# Sequence changes in a minibinder against a nucleotidyltransferase substrate binding protein like protein

The target was a nucleotidyltransferase substrate binding protein like protein from Eubacteriales.

Target sequence: MLYNSIAERFCDIHKCTEMKVGCRKMNNCDTRFQFFVSSLEKLKDGVSKFNEENDLLRDGLIQRFETAFELAWKNLNECIIDEGVIGHKSPKSVVSESFSLGILHDEVWYSMLNDRNAIENIYDEQLSQKICNNIVKKYVYALEDVKELFQARVMHHQSVA

Starting binder: NRRRRRVLARIRIFRELLAYFEKGYVSVEWMQRQAKHFKEFVKENGNREDWRIVERLMRRLDEIIRRKRRRR

A model of the two together, with the target as the first chain:
Amino acid sequence: MLYNSIAERFCDIHKCTEMKVGCRKMNNCDTRFQFFVSSLEKLKDGVSKFNEENDLLRDGLIQRFETAFELAWKNLNECIIDEGVIGHKSPKSVVSESFSLGILHDEVWYSMLNDRNAIENIYDEQLSQKICNNIVKKYVYALEDVKELFQARVMHHQSVA
Amino acid sequence: NRRRRRVLARIRIFRELLAYFEKGYVSVEWMQRQAKHFKEFVKENGNREDWRIVERLMRRLDEIIRRKRRRR
């Protein structure tokens, strides 16, 4: 079984810290997943401290969203590759392919993509506040939801037989 | 046809998610949200045969949920 063999070889480093994180395989195979988890935790922290009238908190929230979204679409690309499809190099193509394959089904992902693109051309405070409101009310939950999928795929890859 | 391929992909992916759920990799709440979206998509885009598959998969999901509750 090709996937099992690849995962076992890649994660067969038995000298890794045995139980600091709970799995040696996670340390080597799943670094991209762990970066996403860390970025999502930072975003959630930003949401919990958010005050829309504070421009530094708005800027921080937007930056944390950008990072979490980038890591999310890169992890989605890993899911696409697992399905036997050639990986993509842009967030638009990864989100689109994820919908085509049935990996994603919540249209909020297109809203996130639009707002991520709008961030590159933020010129006024009203747009910044709108995007932050969307992050707080919708986007953080969509990112949390897809984390379960990423974690399940990591656990599946760690299952050797 | 493009719509047909999308329905088939959604069915395949949902079967994979069901397997993850049976293994305990995802929560019941998360799985039920995926099931809701899956049903809505197939109802709008699939044919009657596809819907019979959905009904069978929902019965399987319900069975797994009941089995997990009895272990508690």

All structures here were computed, so every effect on binding is a prediction rather than a measurement.

## I13T

I13, in the binder's first helix, lay against target E83 and L101. The thing to know about I13T is that it was predicted to strengthen the interaction, making it the running best.

T13 hydrogen-bonded to the backbone of target L101, while binder R12 lost its salt bridge to target E83. Threonine keeps isoleucine's branched shape but adds a hydroxyl, which probably suited the exposed backbone here.

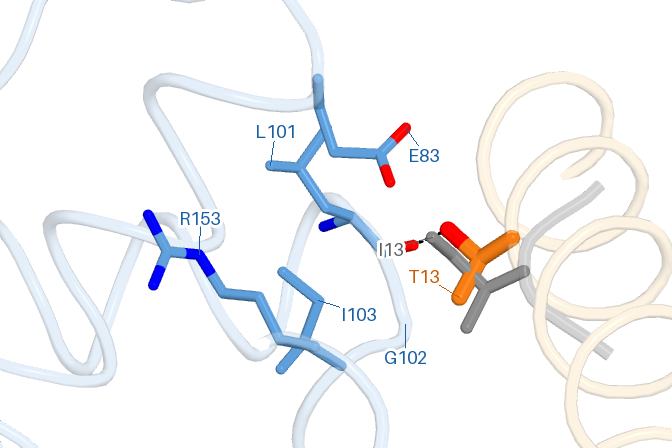
I13T is shown near target E83, L101, G102 and I103, with the old side chain gray, the new one orange and target residues blue. Dashes in these pictures mark polar contacts in a single prediction; the text goes by what most predictions agree on, which may be fewer bonds.

## R10N

Binder R10, a turn earlier, hydrogen-bonded to the backbone of target F99 and rested on G102. Binding-wise, the R10N mutant was greatly improved in the prediction, and it became the running best.

N10 bonded to the backbone of target S100 instead, and binder R6 settled against S100 too. A short amide may have let the helix sit more snugly than a long, flexible arginine did.

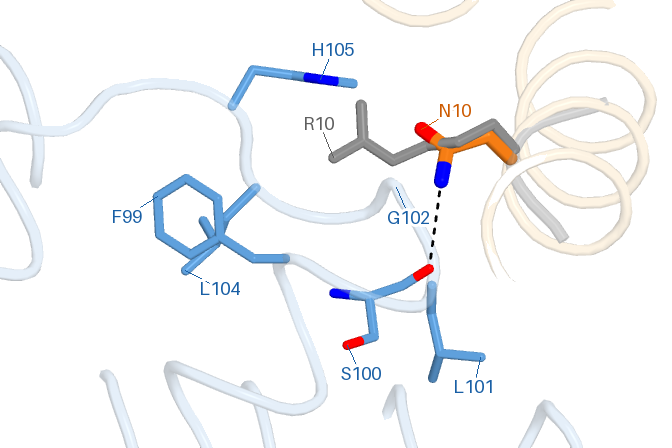
R10N is shown with target F99, S100, L101 and G102.

## Y25F

Y25, in the binder's loop between helices, leaned on target A152, M155 and H156 and hydrogen-bonded to S159. Status of Y25F: predicted affinity diminished versus the running best, so tyrosine stayed.

F25 kept the packing but could not make the hydrogen bond. The missing hydroxyl presumably mattered, whether through that bond or by making the ring's tip more polar.

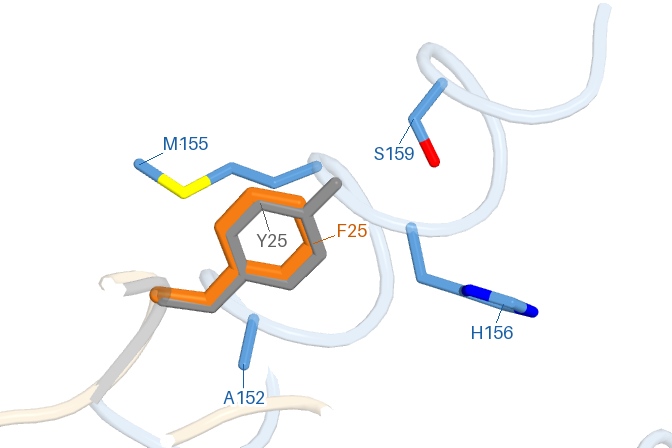
Y25F is shown with target A152, M155, H156 and S159.

## R6K/H37G

Binder R6 lay against target S100, and H37, in the second helix, against target H105. Regarding the target, this mutant was a better predicted binder than the running best, and both changes were carried forward.

K6 still touched S100, while G37 hydrogen-bonded to H105 through its own backbone. Removing the side chain may have let H105 approach, but neither change was tested alone. The gain came despite binder Y25 losing its bond to target S159, so that bond was apparently dispensable.

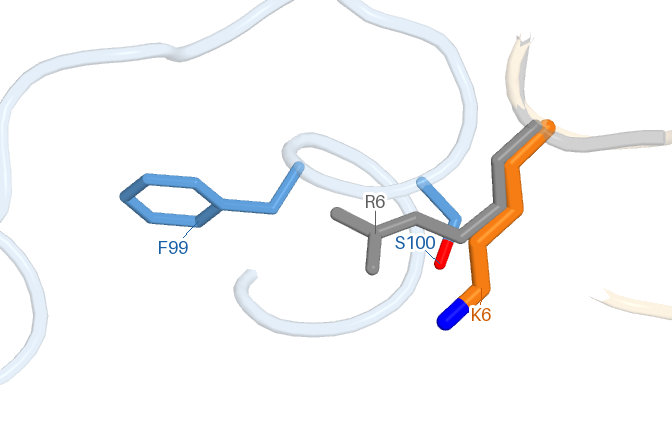
R6K is shown with target F99 and S100.

## E16Q

Binder E16, in the first helix, sat near the like charge of target E83. The thing to know about E16Q is that it left the modeled interaction about the same, and it was not kept.

Q16 made no lasting contact. Removing a repulsion sounds helpful, but this one was probably weak, perhaps screened by solvent.

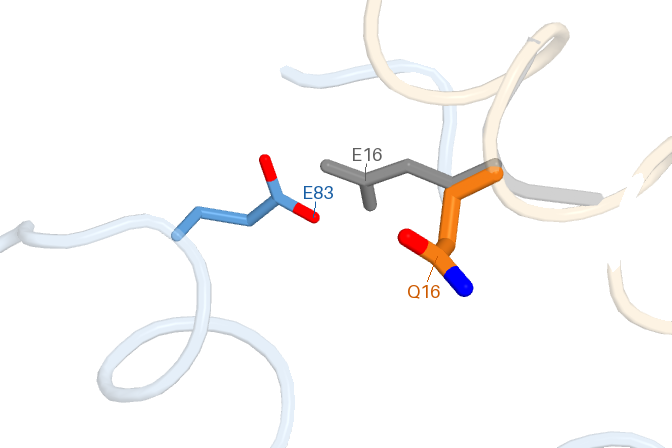
E16Q is shown with target E83.

## R12K/F38A

In the running best, binder R12 again had its salt bridge to target E83, and F38, in the second helix, only grazed target H105. Binding-wise, this mutant was predicted to be severely impaired, and it was dropped.

K12 kept the bridge and A38 still grazed H105, but binder T13 lost a contact it had made with target I103. The large F38 ring may have supported the binder's fold, or lysine may have replaced arginine poorly; the pair could not be separated.

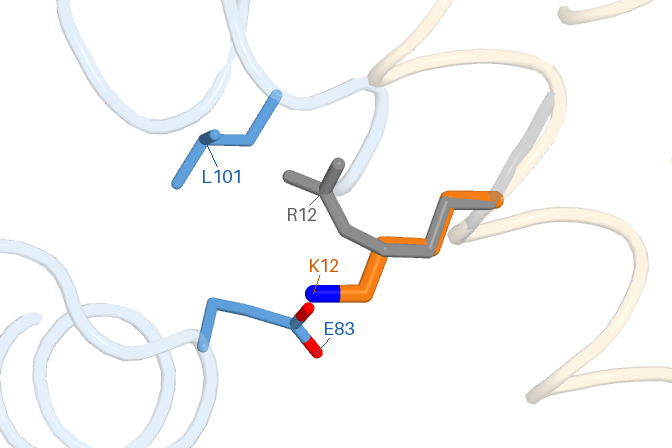
R12K is shown with target E83 and L101.

## S27T/N47T

Binder loop residue S27 hydrogen-bonded to target E148 through both backbone and side chain, while N47, in another loop, had no stable contact. Status of S27T/N47T: predicted affinity roughly retained from the running best, with neither change adopted.

T27 preserved that bonding and added some packing against E148, and T47 stayed off the target. Either hydroxyl residue seemed able to serve the carboxylate.

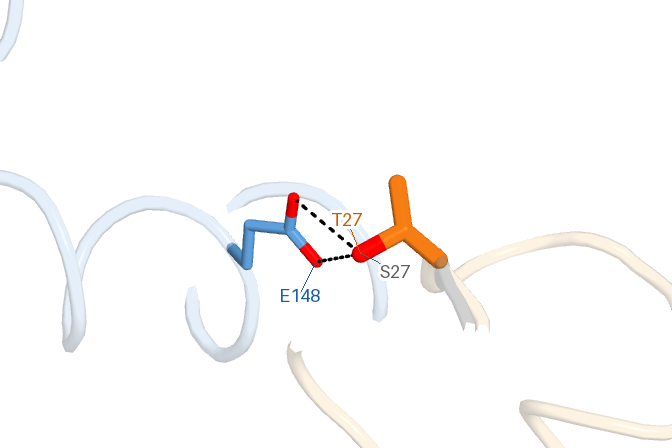
S27T is shown with target E148, with the old binder overlaid on the new pose.

## K39M

K39, in the binder's second helix, did not engage the target. This mutant was predicted to be about as good a binder as the running best, which stayed unchanged.

M39 made no contact either, which likely explains why removing the charge mattered so little.

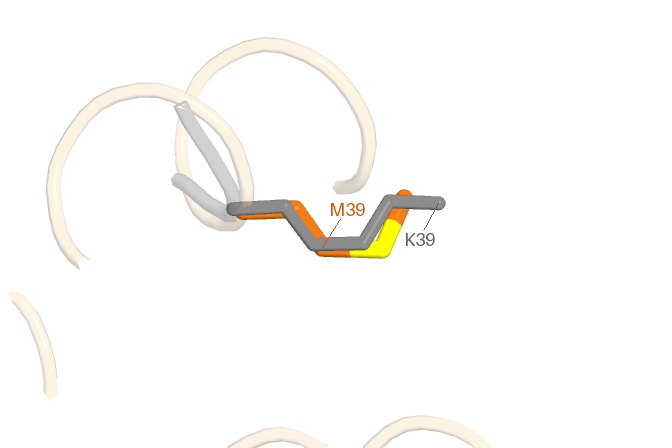
K39M is shown with no target residue close enough to draw.

## E16A/Y25I

Binder E16 sat near target E83, and Y25 covered target A152, M155 and H156. The thing to know about E16A/Y25I is that it weakened the predicted interaction, so it was set aside.

A16 lost touch with the target, while I25 reached the same residues as tyrosine. Since E16Q was neutral and Y25F hurt, Y25I was the likelier cause, though it was not isolated. Isoleucine lacks both the flat ring and the hydroxyl.

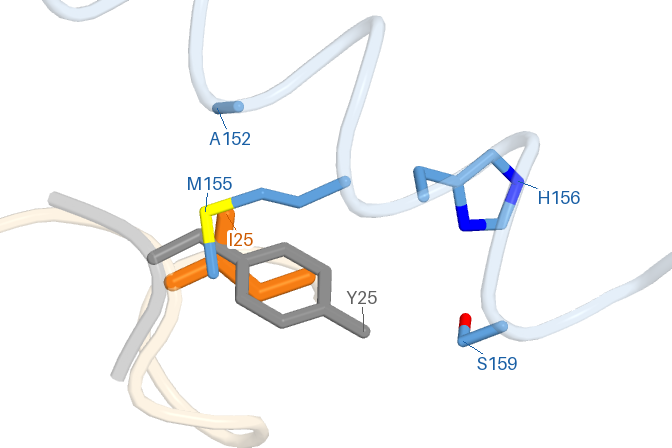
Y25I is shown with target A152, M155, H156 and S159.

## W30N

W30, in the binder's second helix, hydrogen-bonded to the backbone of target D145 and spread over D145, E148 and L149. Binding-wise, the W30N mutant was impaired in the model, and tryptophan was retained.

N30 kept the D145 contacts and gained a hydrogen bond to E148, but no longer lay against E148 or L149. The new polar contact apparently could not make up for the surface the indole had buried.

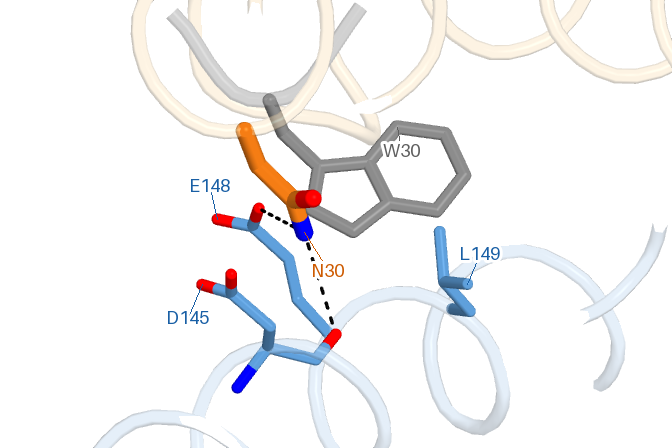
W30N is shown with target D145, E148 and L149.

## A9L

A9, in the binder's first helix, nestled against target L101. Status of A9L: computed affinity diminished versus the running best, so alanine remained.

L9 also touched L101, and binder R12 gained a hydrogen bond to the backbone of target E83. Those contacts did not explain the loss, although leucine may have been too bulky for a close fit.

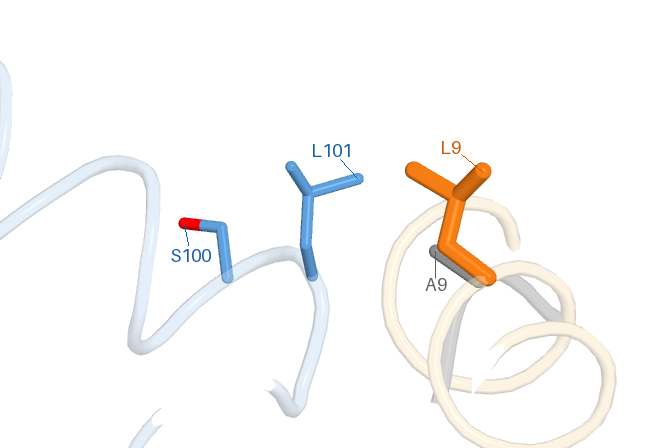
A9L is shown with target S100 and L101.

## R4E

R4, near the start of the binder's first helix, had no persistent partner on the target. The R4E mutant was expected to bind about as well as the running best and was not taken further.

E4 found no partner either, so the charge reversal was probably too far from the interface to matter.

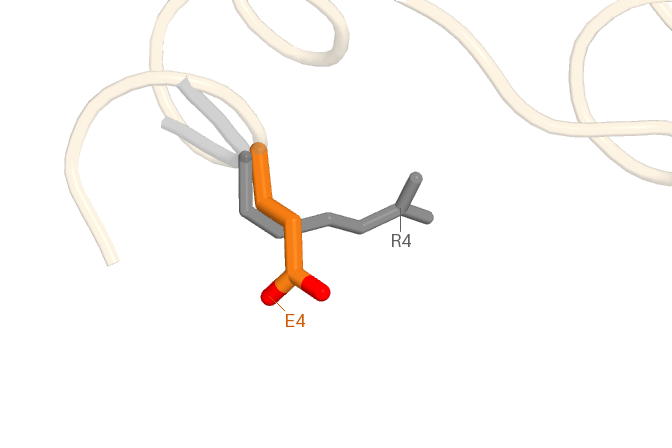
R4E is shown with no target residue near enough to draw.

## V26T

Binder loop residue V26 rested against target E148. The thing to know about V26T is that it left the predicted interaction essentially alone, so valine stayed.

T26 only brushed target E148 and A152, and binder Y25 regained its bond to target S159. Either these effects canceled or both were minor.

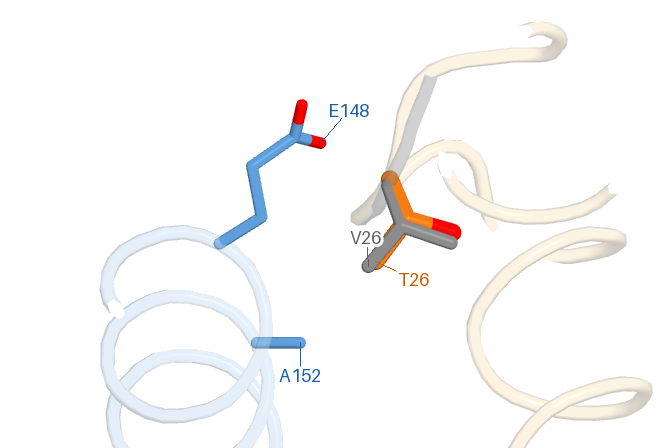
V26T is shown with target E148 and A152.

## V26A

The same binder valine, lying against target E148, was next cut back to alanine. Binding-wise, this mutant was about unchanged in the prediction and was not kept.

A26 made only glancing contact with E148, and binder Y25 again bonded to target S159. Together with V26T, this suggested that valine's packing was not essential.

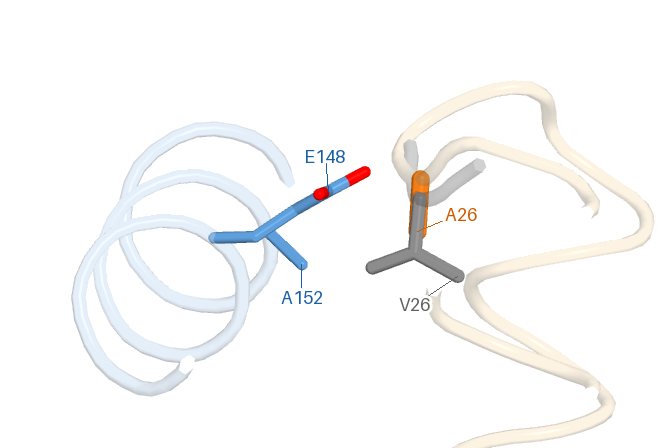
V26A is shown with target E148 and A152.

## N10R

Binder N10 hydrogen-bonded to the backbone of target S100, and this change restored the starting arginine. Status of N10R: predicted affinity sharply diminished versus the running best, so asparagine stayed.

R10 returned to the target's F99 backbone and G102, and binder T13 lost contact with target I103. This mirrored R10N, now with K6 and G37 present, and suggested that arginine disturbed the fit of its neighbors too.

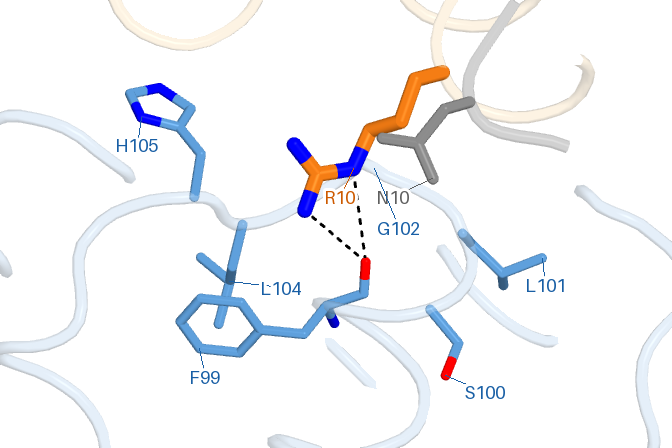
N10R is shown with target F99, S100, L101 and G102.

## A19E/S27T

A19, in the binder's first helix, made no regular target contact, while S27 hydrogen-bonded to target E148. Regarding the target, this mutant was a worse predicted binder than the running best and was discarded.

E19 stayed off the target, T27 kept the bonds and added packing on E148, and binder Y25 bonded to target S159. These contacts did not account for the decline. Because S27T was tolerated alongside N47T, suspicion fell on A19E, perhaps through an effect on the binder's own structure.

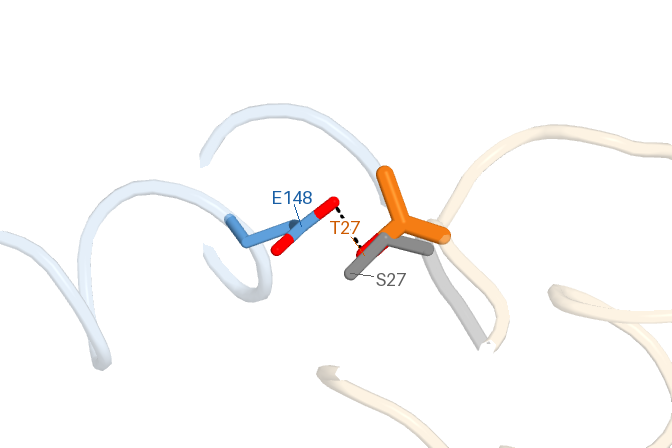
S27T is shown with target E148.

## The overall best and what this target wants

The overall best was R6K/R10N/I13T/H37G, which had a confidently modeled interface and was predicted to bind far better than the start.

Final binder: NRRRRKVLANIRTFRELLAYFEKGYVSVEWMQRQAKGFKEFVKENGNREDWRIVERLMRRLDEIIRRKRRRR

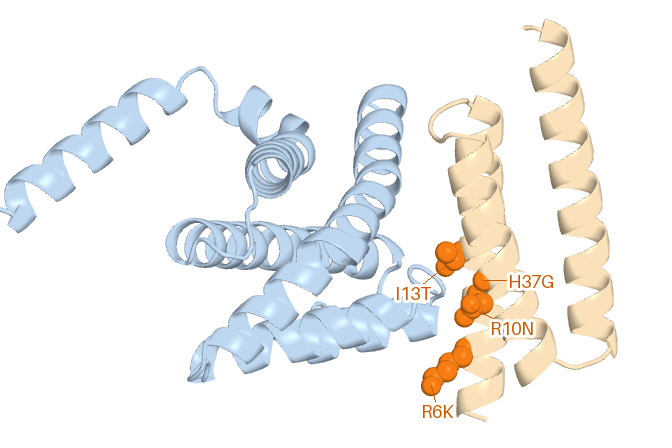
The whole final complex is shown with the target pale blue, the binder pale orange and side chains that differ from the start as orange spheres.

Along target S100 to I103, the predictions favored small binder side chains: alanine at 9, and asparagine at 10 and threonine at 13 to hydrogen-bond with the backbone. Position 10 had the clearest effect. K6 against target S100 and G37 beside target H105 were favored as a pair.

On the target helix running from D145 to H156, the predictions favored large aromatics, namely binder Y25 with its hydroxyl and W30 with its broad ring, plus serine or threonine at 27 for target E148. Binder Y20, against target A152, R153 and H156, and R33, salt-bridged to target D145, also belonged to the interface but were never varied. Binder R12 paired with target E83.

The predictions argued against arginine at 10, leucine at 9, phenylalanine at 25 and asparagine at 30. They also disfavored the pairs E16A/Y25I, A19E/S27T and especially R12K/F38A. The single changes tried at binder positions 4, 16, 26 and 39 made little predicted difference.